A tyrosine, set on a strand near glutamates and a methionine-bearing loop, marked the site on the target, a DUF4926 domain-containing protein from Cyanobacteriota. The binder was a helical miniprotein of 92 residues. All structures and outcomes described here were computed, not measured.

Target sequence: MNIQYPLFSQVVLTQDLPQHNLKRGEVGTIVEHYPMAEGEDGYSLEGFDVPEVTIEVAASQIVSLPRWQKEEIILTKLRQLSETRLLQIEDYLDFLWQKEKSEEKSA

Starting binder: SLLDLIKEQAQNPNPLAIFKPFRIIRRAFPKEAQEEISKLTKEYLSGKISIDEFLEKFKKLAKEVGFKGEKELEEALKKHKKEVEEAEAANN

Predicted starting complex, target first:
Amino acid sequence: MNIQYPLFSQVVLTQDLPQHNLKRGEVGTIVEHYPMAEGEDGYSLEGFDVPEVTIEVAASQIVSLPRWQKEEIILTKLRQLSETRLLQIEDYLDFLWQKEKSEEKSA
Amino acid sequence: SLLDLIKEQAQNPNPLAIFKPFRIIRRAFPKEAQEEISKLTKEYLSGKISIDEFLEKFKKLAKEVGFKGEKELEEALKKHKKEVEEAEAANN
Repeated sequence: MNIQYPLFSQVVLTQDLPQHNLKRGEVGTIVEHYPMAEGEDGYSLEGFDVPEVTIEVAASQIVSLPRWQKEEIILTKLRQLSETRLLQIEDYLDFLWQKEKSEEKSA
Repeated sequence: SLLDLIKEQAQNPNPLAIFKPFRIIRRAFPKEAQEEISKLTKEYLSGKISIDEFLEKFKKLAKEVGFKGEKELEEALKKHKKEVEEAEAANN
């Protein structure tokens, strides 16, 4: 909806694509963008280790590689935190969430 | 016919079945025409033109460039249609 992926940027599958024998977490490169009036935009991706040279996905089936990496690091650390530290993280996330809502309103 | 296949697949209610036909169509053309096909596709997908307007402009461009890949394009679109039907059957 809000995010458009630049041509030739790297993206990561957020879900399995069994019809292509591809799994969540595999990395591809955007080679074409299909803007839609209604519904999700589409993208053509290349660079997977599969017989199809190019595959098409909807925007919700991908995320940028940098965001994927950041989210994975954060999740790995969250899973290892003590309950006390997890509560502190929750408070900080609440603060950031309220700040983001405030900035959306004024921007 | 080729135009009938394009019309059918451009209006497929399955969102995952919409984008590949347009890639197939674009890549069937010589490289110098591919940007124009891409612009036409974006106009249709973004709602600026109807499917009938898309098909009319597609026909004009194909004639202008002496497009000779009709049979191959038709076969590729039929293959895609079969793949979609097989994928839908496998979901149950």

In the starting model, helix 2 of the binder laid Phe19 against target Tyr34, Met36, Gly42 and Glu56, while its Arg23, Arg26 and Arg27 formed salt bridges with target Glu56, Glu32 and Glu46, respectively. Helix 3 met the target loop from Pro35 to Ala37. Each step changed binder residues in the template, the best design so far, and was compared with it.

## Step 1: Leu45 and Gly47

Changing Leu45 to Arg in helix 3 and Gly47 to Phe in the following loop was predicted to be severely damaging. Leu45 had rested on target Tyr34 and Met36, with a backbone hydrogen bond to Ala37, which Gly47 only grazed. The variant could not be placed reliably, perhaps because a charge had entered a hydrophobic contact.

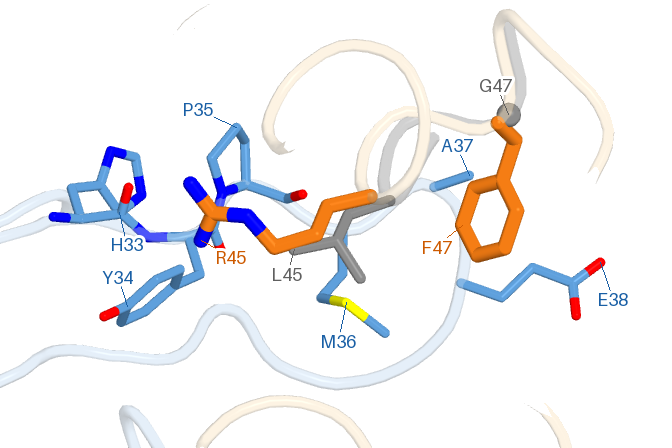
Leu45 to Arg and Gly47 to Phe overlaid on the template pose, with old side chains gray, new ones orange and target His33 to Glu38 blue. Each close-up shows one of several predicted models, with close polar atoms joined by dashes; some don't hold up in repeat predictions, and the text doesn't count them.

## Step 2: Phe19, Arg26 and Lys42

Phe19 to Glu, Arg26 to Tyr and Lys42 to Trp were together strongly disfavored by the calculation. No dependable binding mode emerged. The changes removed the ring beside target Tyr34, the charge paired with Glu32 and the helix 3 lysine lying on Pro35, and any of these losses could have mattered.

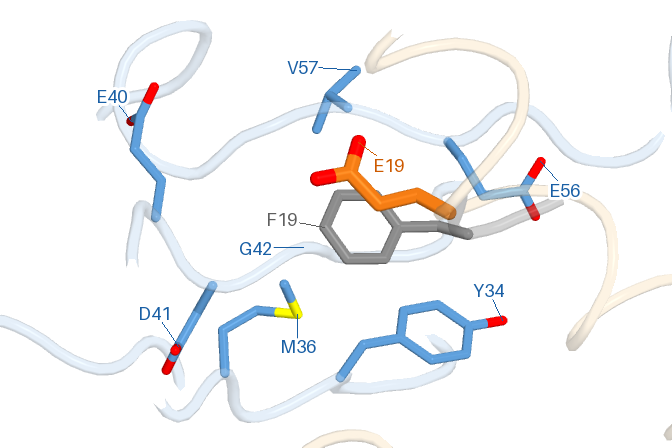
Phe19 to Glu overlaid on the template pose, near target Tyr34, Met36 and Glu56.

## Step 3: Phe19 and Arg27

Phe19 to Trp with Arg27 to Lys was predicted to improve binding, and the variant became the template. Trp19 kept the phenylalanine's contacts and also reached target Asp41, Val57 and Ala58. Lys27 lost the arginine's salt bridge to target Glu46 and hydrogen bond to Thr54. The larger ring plausibly outweighed that loss, although neither change was tested alone.

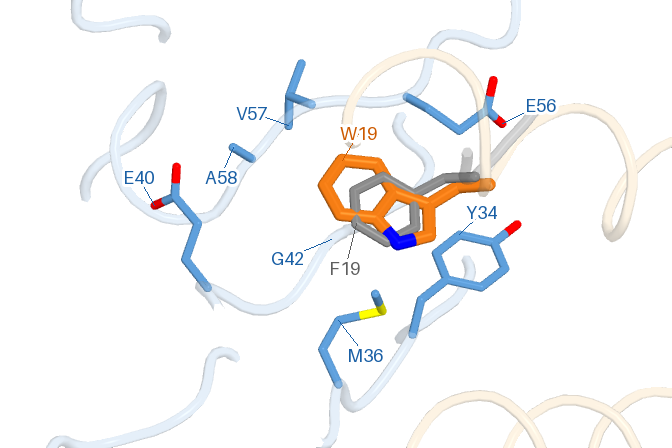
Phe19 to Trp among target Tyr34, Met36, Val57 and Ala58.

## Step 4: Arg23, Lys42 and Ser46

For Arg23 to Phe, Lys42 to Asn and Ser46 to Tyr, the predicted effect was strongly negative. Arg23 had paired with target Glu56 and donated a hydrogen bond to the Thr54 backbone, neither of which a phenyl ring can do. Ser46, at the end of helix 3, had only brushed the target loop. The variant's position remained uncertain.

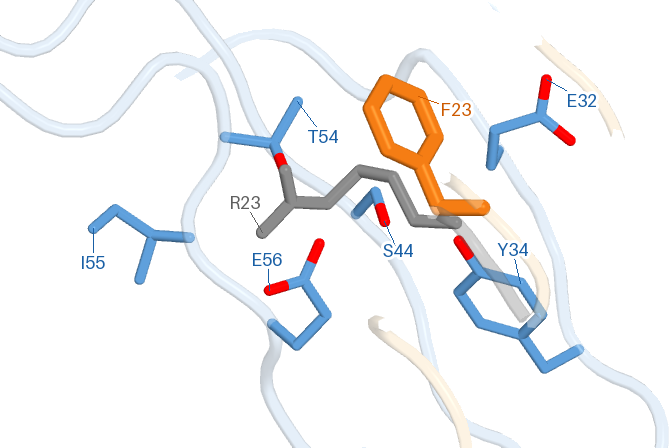
Arg23 to Phe with target Tyr34, Thr54 and Glu56.

## Step 5: Arg23 and Leu45

Arg23 to Lys with Leu45 to Lys was expected to hurt binding greatly, and gave no trustworthy complex. Lysine preserved the charge at position 23 but lacked arginine's flat, branched hydrogen-bonding group. At position 45 it added a charge where leucine had covered target Tyr34 and Met36.

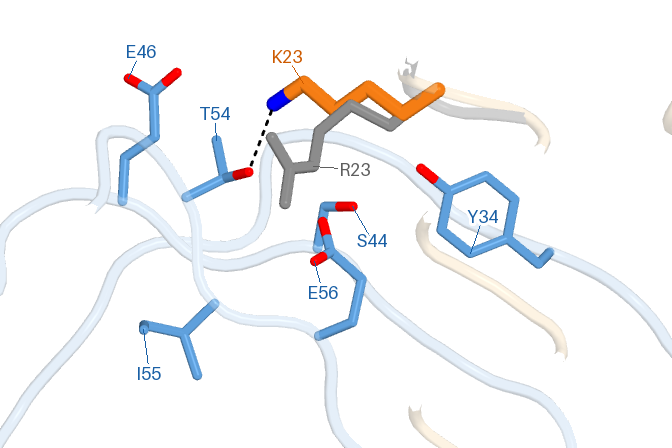
Arg23 to Lys with target Glu46, Thr54 and Glu56.

## Step 6: Trp19 and Arg23

Trp19 to Ile and Arg23 to His were predicted to impair binding severely. The binder found no convincing placement. Isoleucine probably could not cover the target surface from Tyr34 to Ala58 as the indole had, and the shorter, mostly neutral histidine was an unlikely partner for target Glu56.

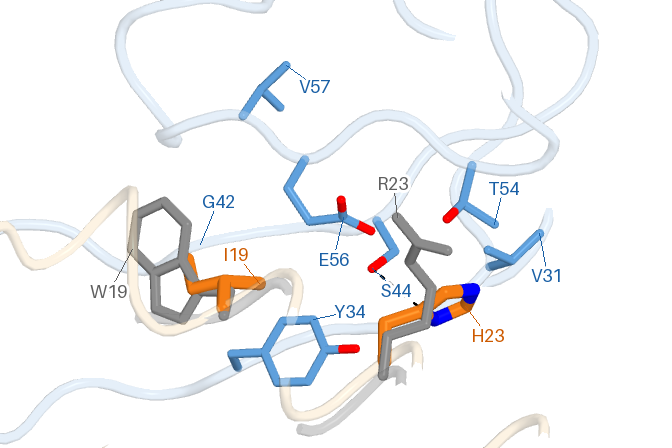
Trp19 to Ile and Arg23 to His with target Tyr34, Thr54 and Glu56.

## Step 7: Leu16 and Trp19

Leu16 to Ala with Trp19 to Tyr, both in helix 2, was heavily disfavored by the calculation. Tyr19 retained most of the tryptophan's contacts and hydrogen-bonded to the target Glu40 backbone, but no longer reached Ala58. Ala16 lost the leucine's faint contact with target Ala58 and Gln61. Reduced packing may have contributed, though these modest differences hardly explained so large a decline.

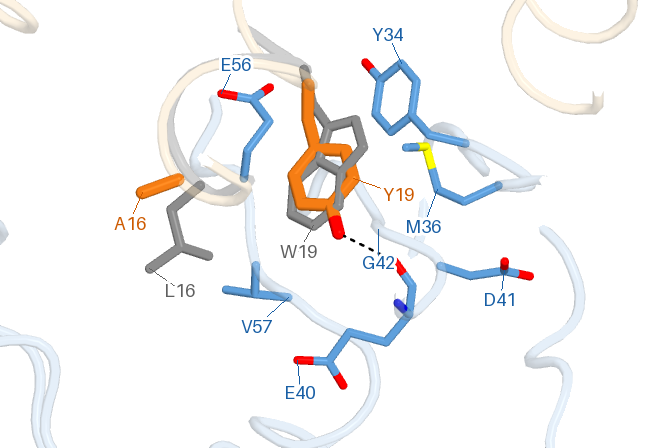
Trp19 to Tyr and Leu16 to Ala with target Tyr34, Glu40 and Val57.

## Step 8: Trp19 and Arg23

Changing Trp19 to Asn and Arg23 to Thr had a large negative predicted effect. Asn19 hydrogen-bonded to the target backbone at Tyr43 and Val57, and Thr23 to target Tyr34, Ser44 and Glu56. Binder Leu16 and Lys27 also gained contacts. These gains apparently did not replace the lost Glu56 salt bridge and the indole's broad packing, including that on target Met36.

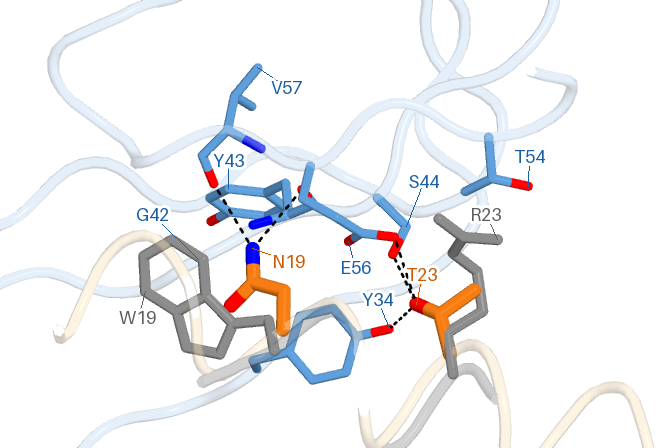
Trp19 to Asn and Arg23 to Thr with target Tyr34, Tyr43, Ser44 and Glu56.

## Step 9: Leu16, Phe22 and Ser46

Leu16 to Val, Phe22 to Val and Ser46 to Thr were predicted to be tolerated, without benefit, so the template was kept. Val22 in helix 2 settled against target Tyr34 and Thr46 against Pro35, firming up marginal contacts, while Val16 stayed peripheral. Binder Lys20 gained a hydrogen bond to target Thr54, yet the additions brought no net advantage.

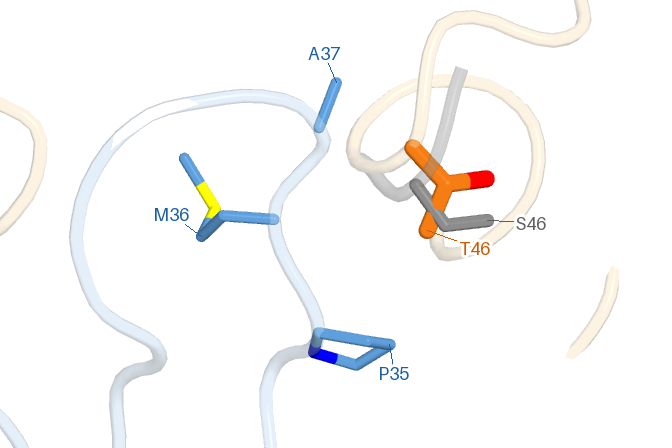
Ser46 to Thr beside target Pro35, Met36 and Ala37.

## Step 10: Leu16, Ile37 and Lys42

Leu16 to Tyr, Ile37 to Leu and Lys42 to Gln were predicted to be highly damaging. Leu16 had sat at the interface rim, Lys42 had lain on target Pro35, and Ile37 in helix 3 had made no lasting target contact. Without a reliable model of the new complex, the cause remained unclear.

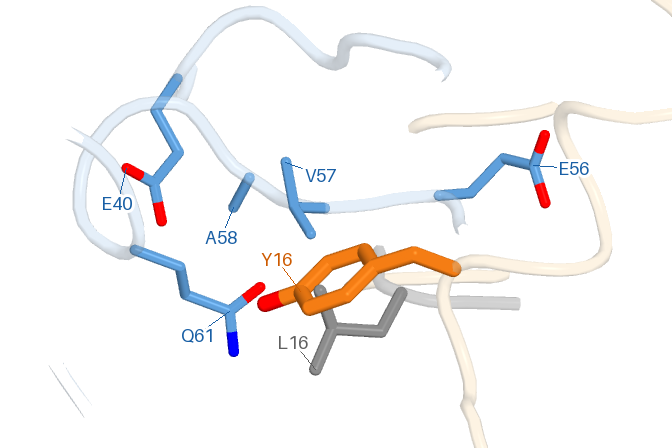
Leu16 to Tyr with target Glu56, Ala58 and Gln61.

## Step 11: Pro21, Phe54 and Lys79

Pro21 to Met in helix 2, Phe54 to Tyr in helix 4 and Lys79 to Glu in helix 5 were predicted to be advantageous, and all were carried into the template. None of these binder positions engaged the target steadily before or after, so their contacts did not explain the gain. Removing a proline may have steadied helix 2, but that change was not isolated.

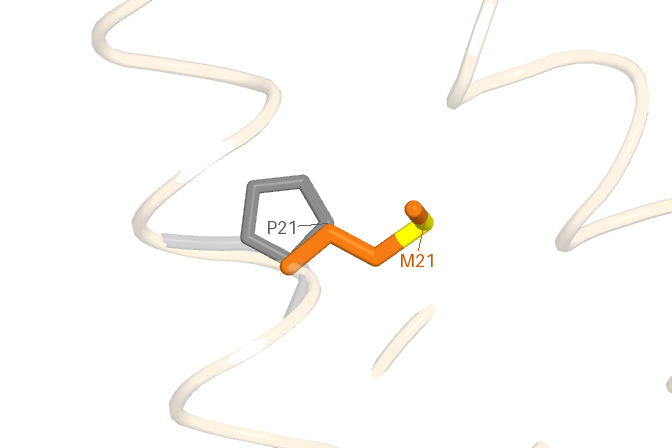
Pro21 to Met, with no target residue near enough to draw.

## Step 12: Lys27 and Lys39

The predicted effect of Lys27 to Asp with Lys39 to Glu was neutral, and the template stood. Lys27 had only skimmed target Glu46, Asp27 made no persistent contact, and position 39 in helix 3 stayed out of the interface. This probably explained why both charge reversals were accommodated.

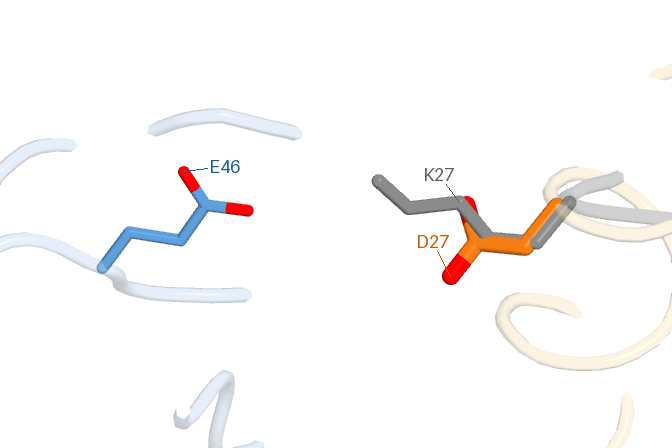
Lys27 to Asp with target Glu46.

## Step 13: Arg23 and Ser38

Arg23 to Glu with Ser38 to Thr was predicted to impair binding. Glu23 hydrogen-bonded to target Tyr34 but set a negative charge beside Glu56. In helix 3, Thr38 lost the serine's hydrogen bond to target Glu32, and Ser46 lost its backbone bond to target Pro35. Binder Lys20 took over the links to target Glu56 and the Thr54 backbone, which may have limited the harm.

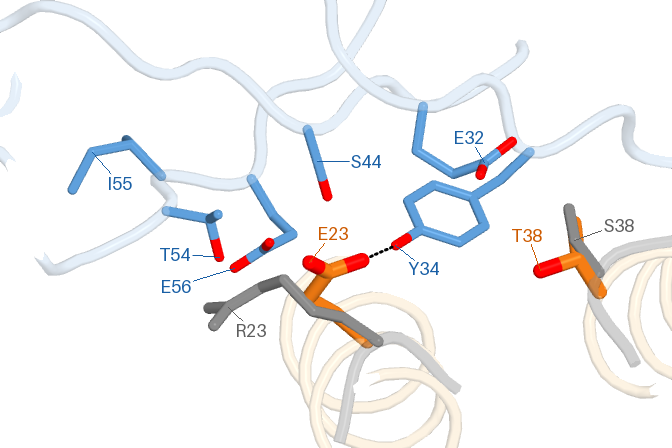
Arg23 to Glu and Ser38 to Thr with target Glu32, Tyr34 and Glu56.

## Step 14: Lys20 and Arg23

Lys20 to Ile with Arg23 to Leu was expected to hurt binding badly. Both original side chains had leaned on target Glu56, and their hydrocarbon replacements offered its carboxylate neither charge nor hydrogen bonds. That may be why no well-defined complex formed in the calculation.

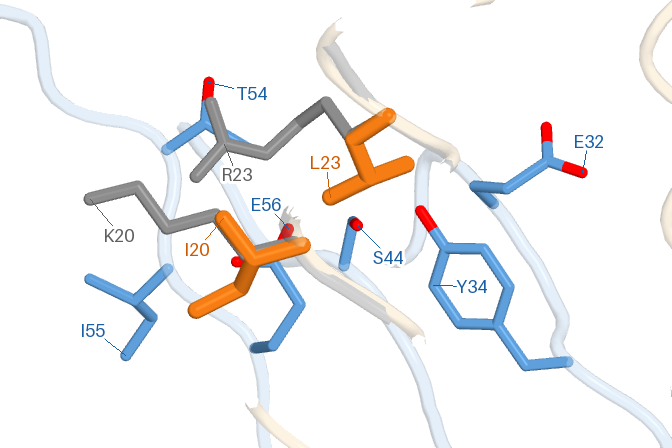
Arg23 to Leu and Lys20 to Ile overlaid on the template pose, near target Thr54 and Glu56.

## Step 15: Lys27, Lys42 and Leu45

Lys27 to Arg, Lys42 to Gln and Leu45 to Arg were sharply disfavored by the calculation. Arg27 regained its bonds to target Glu46 and Thr54, and Gln42 still lay on Pro35. Arg45 held on to target Met36 and Ala37 but left Tyr34, and binder Ser46 lost its backbone bond to Pro35. A poorer fit of helix 3 seemingly outweighed the restored salt bridge.

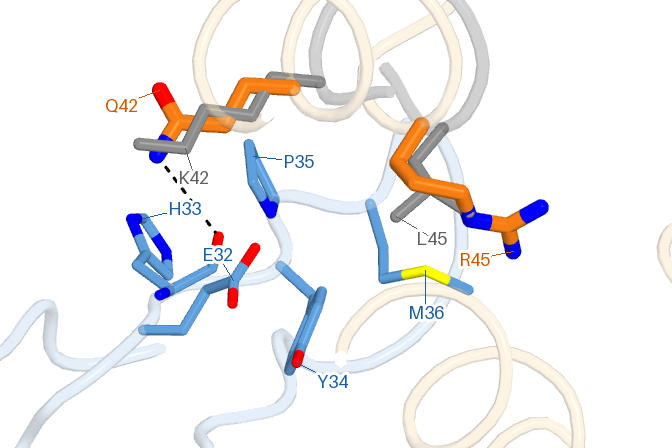
Leu45 to Arg and Lys42 to Gln with target Tyr34, Pro35 and Met36.

## Step 16: Phe22, Arg23 and Leu45

For Phe22 to Leu, Arg23 to Lys and Leu45 to Ala, the predicted effect was very negative, and the binder's placement was unresolved. Phe22 had made only glancing contact with target Tyr34. Likelier causes were the loss of arginine's geometry at target Thr54 and Glu56, and an alanine too short to span Tyr34 and Met36.

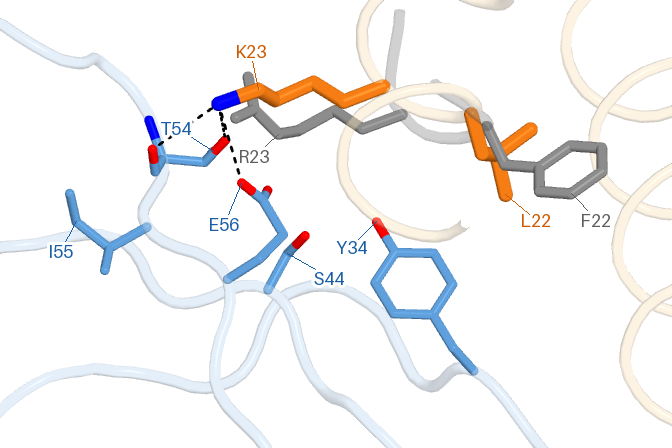
Arg23 to Lys and Phe22 to Leu with target Tyr34, Thr54 and Glu56.

## Final design

The best design came from step 11 and carried Phe19 to Trp, Pro21 to Met, Arg27 to Lys, Phe54 to Tyr and Lys79 to Glu. It was predicted to bind far better than the start, with a confidently modelled interface.

Final binder: SLLDLIKEQAQNPNPLAIWKMFRIIRKAFPKEAQEEISKLTKEYLSGKISIDEYLEKFKKLAKEVGFKGEKELEEALKEHKKEVEEAEAANN

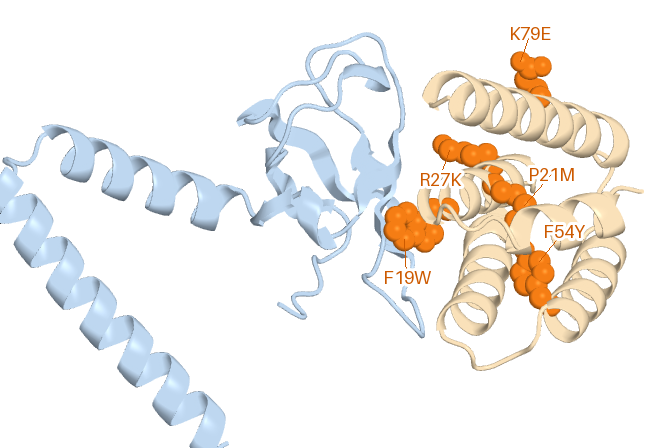
The final complex, with the target pale blue, the binder pale orange and side chains differing from the start as orange spheres.

The predictions favored an interface carried by binder positions 19, 23 and 45, although the evidence came from combined changes. Position 19 suited a large aromatic, tryptophan, spanning target Tyr34, Met36 and Ala58. Position 23 suited arginine, which engaged both target Glu56 and the Thr54 backbone, and position 45 suited hydrophobic leucine against target Tyr34 and Met36. In support, binder Arg26 and Ser38 bonded to target Glu32, Leu16 and Lys20 flanked Glu56, and Lys42 and the Ser46 backbone held Pro35.

The calculations argued against smaller or more polar residues at position 19, every tested replacement of Arg23, even lysine, and charged or very short residues at position 45. Extra hydrogen bonds or salt bridges were not predicted to compensate for weakening these central contacts.